Mutations in a nanobody designed against a ribonuclease P protein

The starting design is a 112-residue nanobody (VHH) modelled against the ribonuclease P protein component from Bacillota. All structures and outcomes here are computed predictions, plausible but untested by experiment.

Target: MEKKGRITKNSEYQQVFQHGKSVASRGLVLIMLKNNANGNRTGFITSKKIGNAVIRNRVKRLLRETYKMYAADLATGYDLVFVARRPAAGFDFKQAAAEMRRVLQRGGLFTV

Starting design: EVQLVESGGGLVQAGGSLRLSCVASGIGSDLFFMAWYRQPPGNERDWVATIIDDLIYYADSVKGRFTVSRDNAKNTLYLQMNSLEPEDTATYYCWDLLNQIWGQGTLVTVSS

Modelled complex:
Amino acid sequence: MEKKGRITKNSEYQQVFQHGKSVASRGLVLIMLKNNANGNRTGFITSKKIGNAVIRNRVKRLLRETYKMYAADLATGYDLVFVARRPAAGFDFKQAAAEMRRVLQRGGLFTV
Amino acid sequence: EVQLVESGGGLVQAGGSLRLSCVASGIGSDLFFMAWYRQPPGNERDWVATIIDDLIYYADSVKGRFTVSRDNAKNTLYLQMNSLEPEDTATYYCWDLLNQIWGQGTLVTVSS
Repeated sequence: MEKKGRITKNSEYQQVFQHGKSVASRGLVLIMLKNNANGNRTGFITSKKIGNAVIRNRVKRLLRETYKMYAADLATGYDLVFVARRPAAGFDFKQAAAEMRRVLQRGGLFTV
Repeated sequence: EVQLVESGGGLVQAGGSLRLSCVASGIGSDLFFMAWYRQPPGNERDWVATIIDDLIYYADSVKGRFTVSRDNAKNTLYLQMNSLEPEDTATYYCWDLLNQIWGQGTLVTVSS
């Protein structure tokens, strides 16, 4: 699978951190920065305090998959960075999807 | 409301060291997503470092010389500055991304 639509460079993450606007929920932080591209790019961050590597990879996968559920309904032209908070370690899929929807809604990203 | 108070600035000769503190207080102050910025005299604020939980990122100009740390028991963020240069002269600010609040700043002057 191609890695299109992913933030890959540290400098790009730092631009989002420095200049982006943030919204948060119990288990998730979203930072948003308008980009000069035609689509959205995403990044997913977990710290070691979330858990071991297995847990961190599971959380990243949940966030990626639940983002995909909503991606077609979003405004485009943003770099979007999602930071997992500790409650995310315990999310099942339905909980992750609800948290994802909540931060995307709070960010004003839904077009419909 | 969250409040941030920086301290530890002062006059130091080139090659010297200083440690800055940023004490957070108020409901909601947990230092999860924090940053250090600096504003040289007559210039815009520049990014110095970011800490997200246990992940730390540095600007290239300070990498290897500056170290961020946190003491959660004291609700305090630190910036250890070594091998200081005159170009490091600035007012240093801490910033809390989630609460969207800046400290008042602490002046660092590095003389040659």

Numbering is sequential along each chain rather than by an antibody scheme. The binder's CDR1 lies against the target's Phe17, Ile31, Val83 and Arg85, and CDR2 runs from helical Gln14 and Phe17 to Ser47, Lys48 and Lys49. CDR3 touches the target's Ser22 and Val29, and framework Trp47 rests on its Gln14 and Gln18. Each step mutates the reference, the best design so far, and is compared with it.

Step 1. I52V+D53Y alters CDR2, where Ile52 touches target Phe17 and Asp53 forms a hydrogen bond to target Ser47 and a salt bridge with Lys49. Predicted affinity is essentially unchanged, and the reference stays. In a shifted pose, Val52 has no steady contact, while Tyr53 lies against the target's Ser47, Lys49 and Arg85 and hydrogen-bonds to the Arg86 backbone. Gains and losses may cancel.

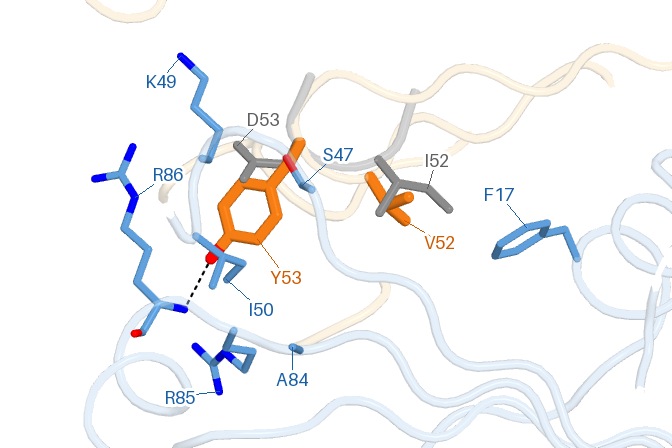
I52V+D53Y near target Phe17, Ser47, Lys49 and Arg86, with old side chains gray, new ones orange and target residues blue. Dashes in these pictures mark polar contacts in a single prediction; only those that persist from model to model count as bonds in the text.

Step 2. F32W+I52M enlarges CDR1 Phe32, which rests on target Val83 and Arg85, and replaces Ile52 beside target Phe17. The calculation disfavors the pair, which is dropped. Trp32 keeps the same partners and Met52 adds target Val83. At target Gln14, binder Tyr57 loses contact while Tyr58 gains a backbone hydrogen bond. These changes offer no clear explanation.

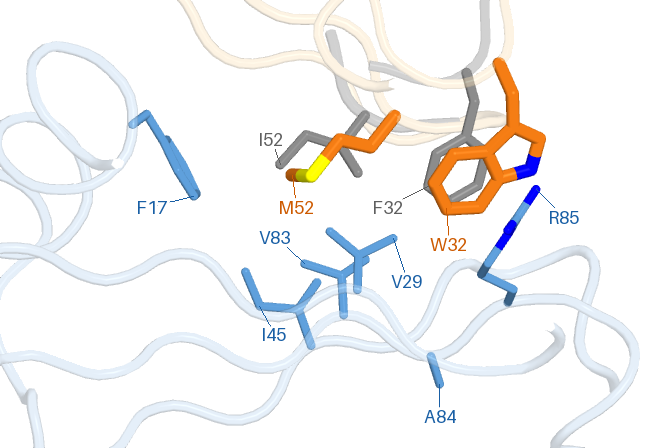
F32W+I52M with target Phe17, Val83 and Arg85.

Step 3. D54T+Y57H+L98M spans CDR2 and CDR3. Asp54 touches target Lys49 and hydrogen-bonds to the Lys48 backbone, Tyr57 covers target Gln14 and Phe17, and Leu98 meets target Val29. Predicted affinity falls sharply, so the reference stands. No reliable pose emerges. Removing an acid beside lysines may contribute, but the mutations cannot be separated.

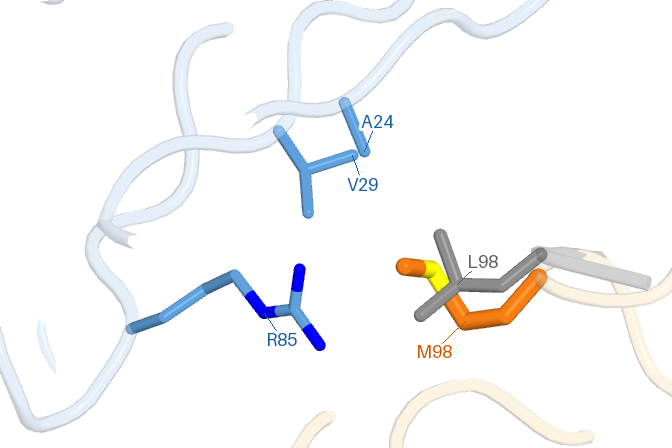
L98M, laid onto the reference pose, with target Ala24, Val29 and Arg85.

Step 4. F33Y+I52L changes two neighbors of target Phe17, of which CDR1 Phe33 also touches target Ile31. The pair is strongly favored by the calculation and becomes the reference. The binder shifts, placing Tyr33 on target Val29 and Arg85 and Leu52 on target Ile45 and Val83. Its framework engages the target helix: Tyr37 hydrogen-bonds to the Phe17 backbone, the Arg45 backbone bonds to Gln18, and Trp47 meets Phe17. This seating apparently outweighs the loss of Asp53's hydrogen bond and salt bridge, though neither mutation can be credited alone.

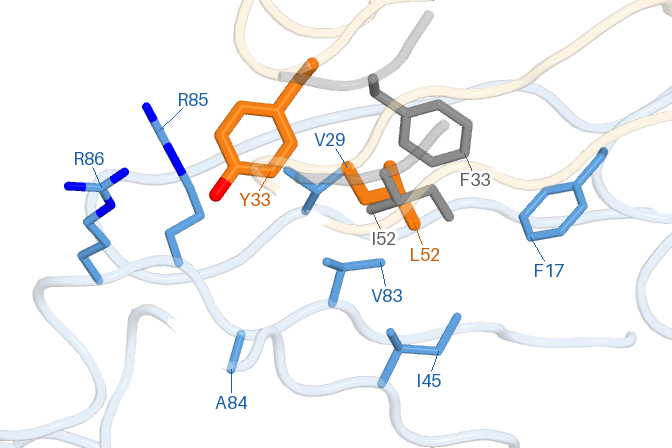
F33Y+I52L with target Phe17, Val29, Ile45, Val83 and Arg85.

Step 5. D54P replaces the CDR2 aspartate that now hydrogen-bonds to target Ser47 and the Lys48 backbone and touches Lys49. Predicted affinity drops steeply, and Asp54 stays. The model cannot place the variant confidently. Proline lacks both the carboxylate and the backbone NH, so it probably forfeits polar contacts and may distort the loop.

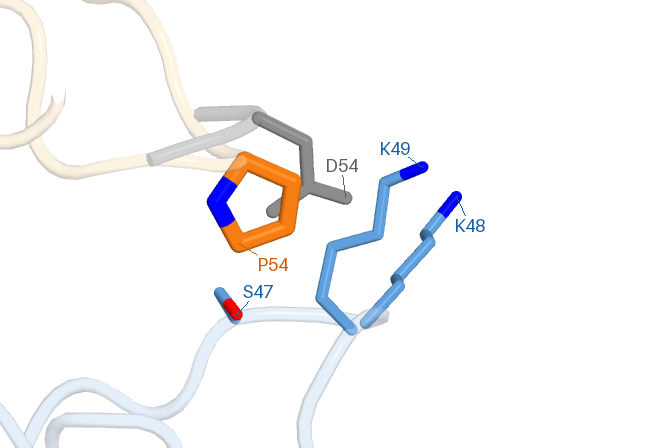
D54P, laid onto the reference pose, with target Ser47, Lys48 and Lys49.

Step 6. Q100H changes a CDR3 glutamine that hydrogen-bonds to the backbone of target Ser22, in a strand. Predicted affinity rises, and the mutation is carried forward. His100 makes the same bond, so the contacts do not explain the gain. Its more rigid side chain may hold that geometry more easily.

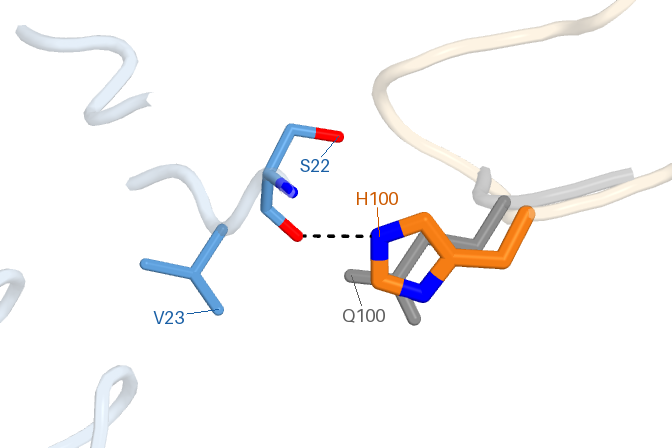
Q100H with target Ser22 and Val23.

Step 7. Y33K+H100A removes the ring on target Val29 and Arg85 and the histidine bonded to target Ser22. The calculation strongly disfavors the variant, and it is discarded. Its placement is uncertain. Lysine would bring a like charge toward Arg85 and alanine has no hydrogen-bonding side chain, so either could be responsible.

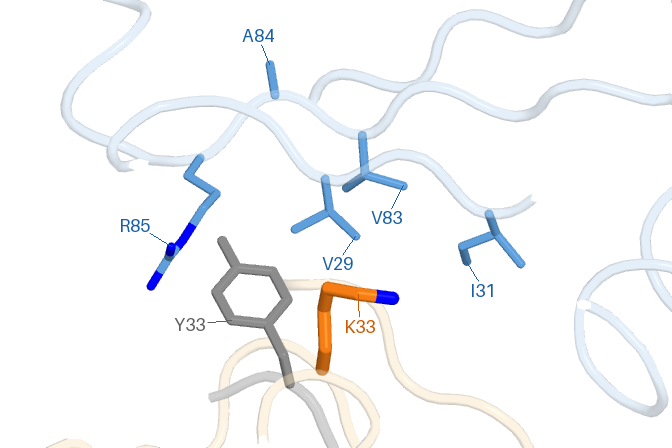
Y33K with target Val29, Val83 and Arg85.

Step 8. L55F+Y58M+L97S alters CDR2 Leu55, against target Ser47; CDR2 Tyr58, whose backbone bonds to target Gln14; and CDR3 Leu97, which meets target Ser22 through side chain and backbone. A large fall in predicted affinity leaves the reference in place. Phe55 adds target Ile45, Met58 has no steady partner, and Ser97 keeps only the backbone bond. The pose shifts, giving binder Asp30 a salt bridge with target Arg85 but costing the Tyr33 contacts and the Tyr37 hydrogen bond, which probably matter more.

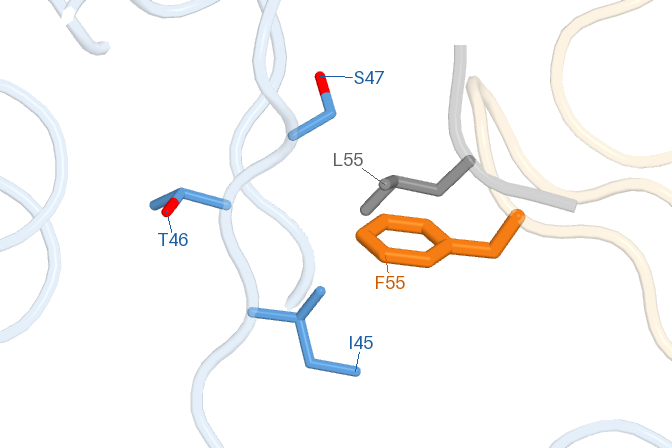
L55F with target Ile45, Thr46 and Ser47.

Step 9. Y33F+D53N+L97F changes Tyr33 on target Val29 and Arg85, Leu97 on target Ser22, and Asp53, which now touches target Lys49 and forms a salt bridge with Arg86. The combination is heavily disfavored by the calculation and is not kept. Phe33 moves to target Ser22 and Ile31, Asn53 bonds to target Ser47, and Phe97 retains only the backbone bond. In the shifted pose, binder Tyr37 and Trp47 lose contacts with the target helix, which may add to the cost of the missing salt bridge.

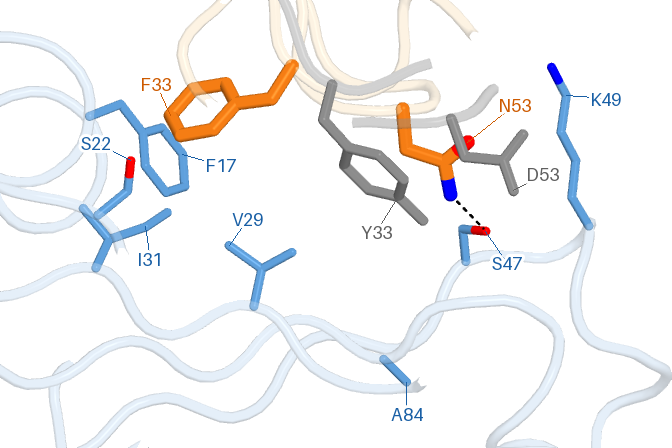
Y33F+D53N with target Ser22, Ile31, Ser47 and Lys49.

Step 10. Y33N+T50S+L52V shrinks Tyr33, on target Val29 and Arg85, and CDR2 Thr50 and Leu52, which now both touch target Phe17, with Leu52 also on Val83. Predicted affinity falls far below that of the reference, which is retained. No dependable complex is obtained, plausibly because the smaller side chains leave the hydrophobic patch poorly covered.

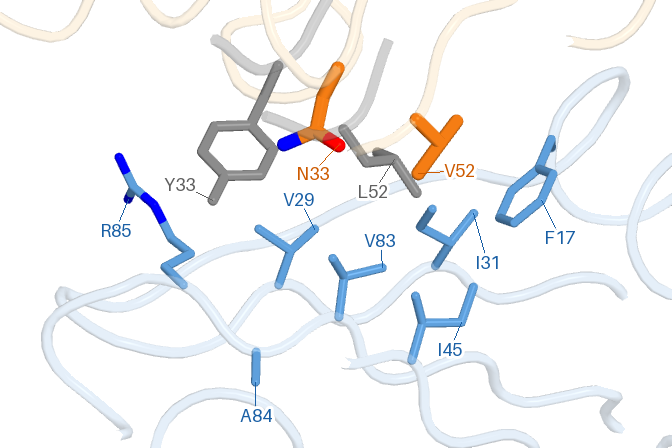
Y33N+L52V with target Phe17, Val29, Val83 and Arg85.

Step 11. Y33W+L52A enlarges the ring on target Val29 and Arg85 and trims the leucine on target Phe17 and Val83. This pair is strongly disfavored by the calculation and set aside. The binder finds no well-defined position. Extra bulk at 33 apparently cannot replace the leucine, and may itself fit poorly.

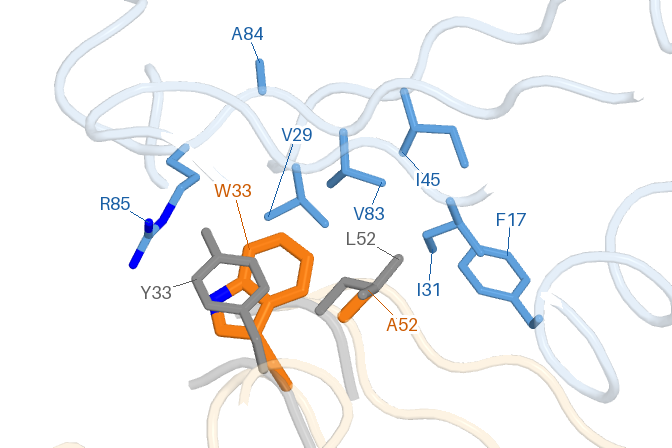
Y33W+L52A with target Phe17, Val29, Val83 and Arg85.

Step 12. F32N+L97D+H100A replaces Phe32, now only grazing target Arg86, and both CDR3 residues bonded to target Ser22. Predicted affinity falls markedly, and nothing is carried forward. The pose is unresolved. Putting a charge in place of Leu97 while removing the histidine may undo the attachment to the strand.

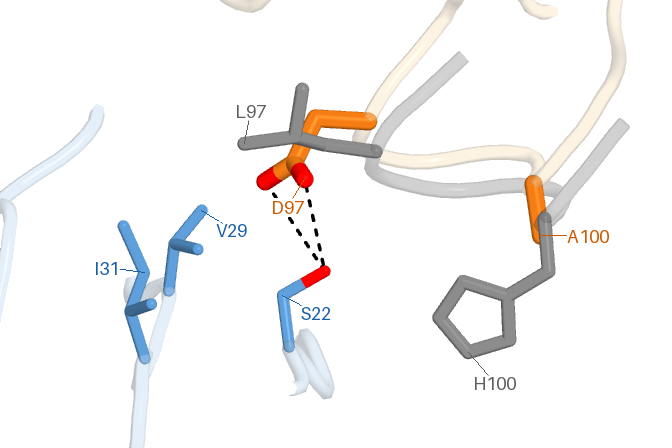
L97D+H100A with target Ser22, Val29 and Ile31.

Step 13. Y33E puts an acid in place of the ring on target Val29 and Arg85. The calculation disfavors it by a wide margin, so Tyr33 remains. Glu33 still touches Val29 and forms a salt bridge with Arg85, but binder Asp53 loses its bridge to target Arg86. Charge pairing seems a poor substitute for the ring's broad surface.

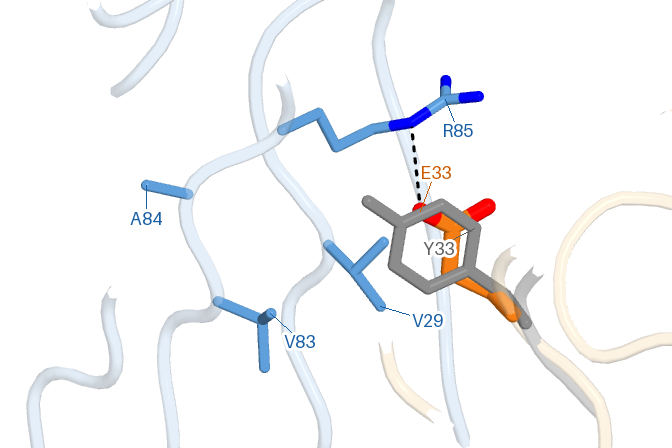
Y33E with target Val29, Val83 and Arg85.

Step 14. F32L+A59L+N99R changes Phe32, which brushes target Arg86, along with CDR2 Ala59 and CDR3 Asn99, neither in steady contact. Favored by the calculation, the variant becomes the reference. Leu32 is equally peripheral, and Leu59 and Arg99 gain no regular partner. The contacts leave the improvement unexplained, and no single mutation can be credited.

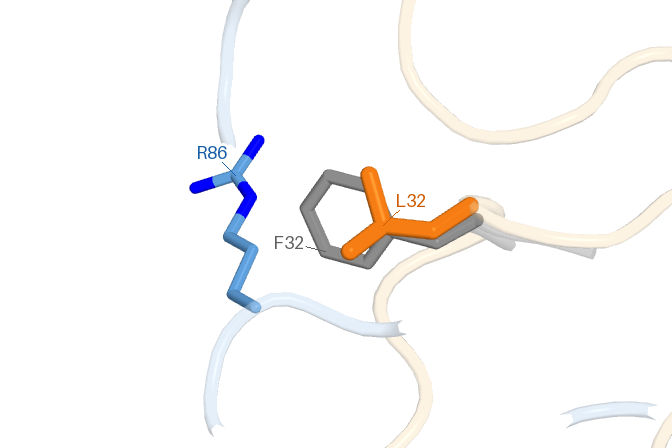
F32L with target Arg86.

Step 15. L52I+D53E+L55I makes conservative changes in CDR2, where Leu52 covers target Phe17 and Val83, Asp53 meets target Lys49 and Arg86, and Leu55 touches target Ser47. Predicted affinity declines sharply, and the reference holds. Ile55 keeps its partner, but Ile52 loses Phe17 and Glu53 trades the salt bridge for a hydrogen bond to Ser47. Binder Arg70 nears the like-charged Lys49, while Tyr33, Trp47 and Asp60 all lose contacts. Branching and side-chain length appear to matter in this loop.

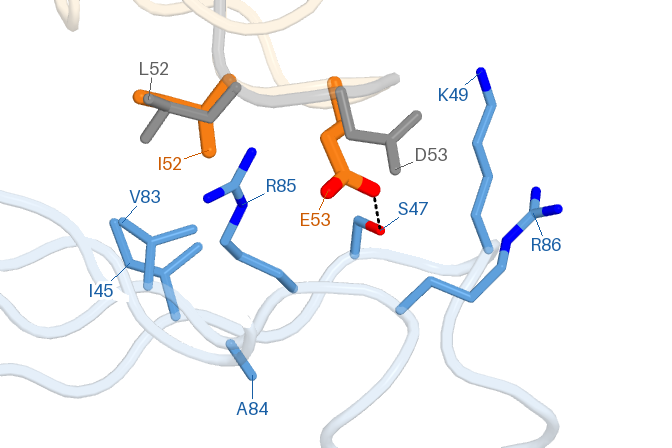
L52I+D53E with target Ser47, Lys49, Val83 and Arg86.

Step 16. Y33H places a smaller ring where Tyr33 lies on target Val29 and Arg85. It is strongly disfavored by the calculation and is not adopted. His33 keeps Val29, which binder Leu98 now also touches, but loses Arg85. The imidazole is probably too short to cover both.

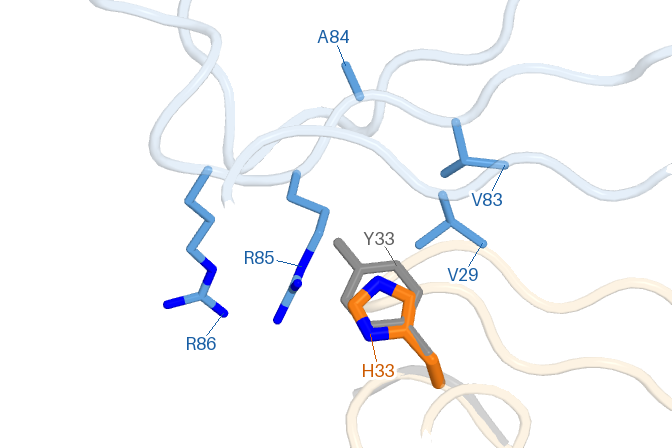
Y33H with target Val29, Val83 and Arg85.

The best design is the step 14 reference, carrying F32L+F33Y+I52L+A59L+N99R+Q100H. Its predicted affinity is far above that of the starting design, and its interface is modelled with confidence.

Final design: EVQLVESGGGLVQAGGSLRLSCVASGIGSDLLYMAWYRQPPGNERDWVATILDDLIYYLDSVKGRFTVSRDNAKNTLYLQMNSLEPEDTATYYCWDLLRHIWGQGTLVTVSS

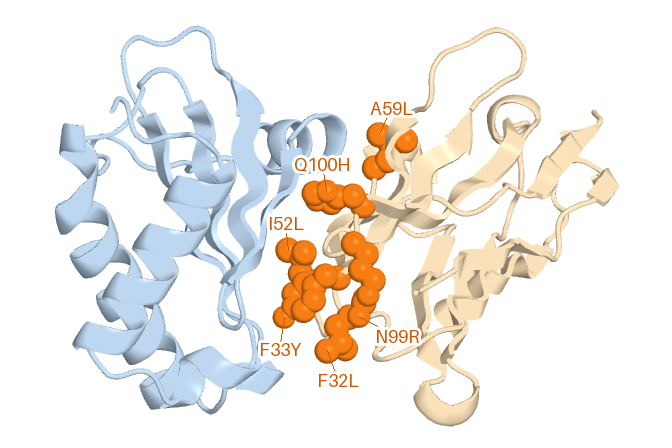
The final complex, with the target pale blue, the binder pale orange and side chains that differ from the start as orange spheres.

Against this target, the predictions favor tyrosine at binder position 33, spanning target Val29 and Arg85, together with leucine at 52, covering target Phe17 and Val83. Binder Trp47, Thr50 and Tyr57 also surround Phe17, while Tyr37, Asp60 and the Tyr58 backbone hydrogen-bond to the same helix. At the target's basic edge, the favored arrangement has short acids: Asp53 paired with Arg86, and Asp54 bonded to Ser47 beside Lys49. Target Ser22 is held by the binder's Leu97 backbone and by position 100, where histidine is preferred to glutamine. Peripheral position 32 needs no aromatic ring.

The predictions argue against proline at 54 and glutamate or histidine at 33. Less certainly, since these mutations come in combinations, they also argue against other replacements for Tyr33, smaller or β-branched residues in place of Leu52, and alanine at 100.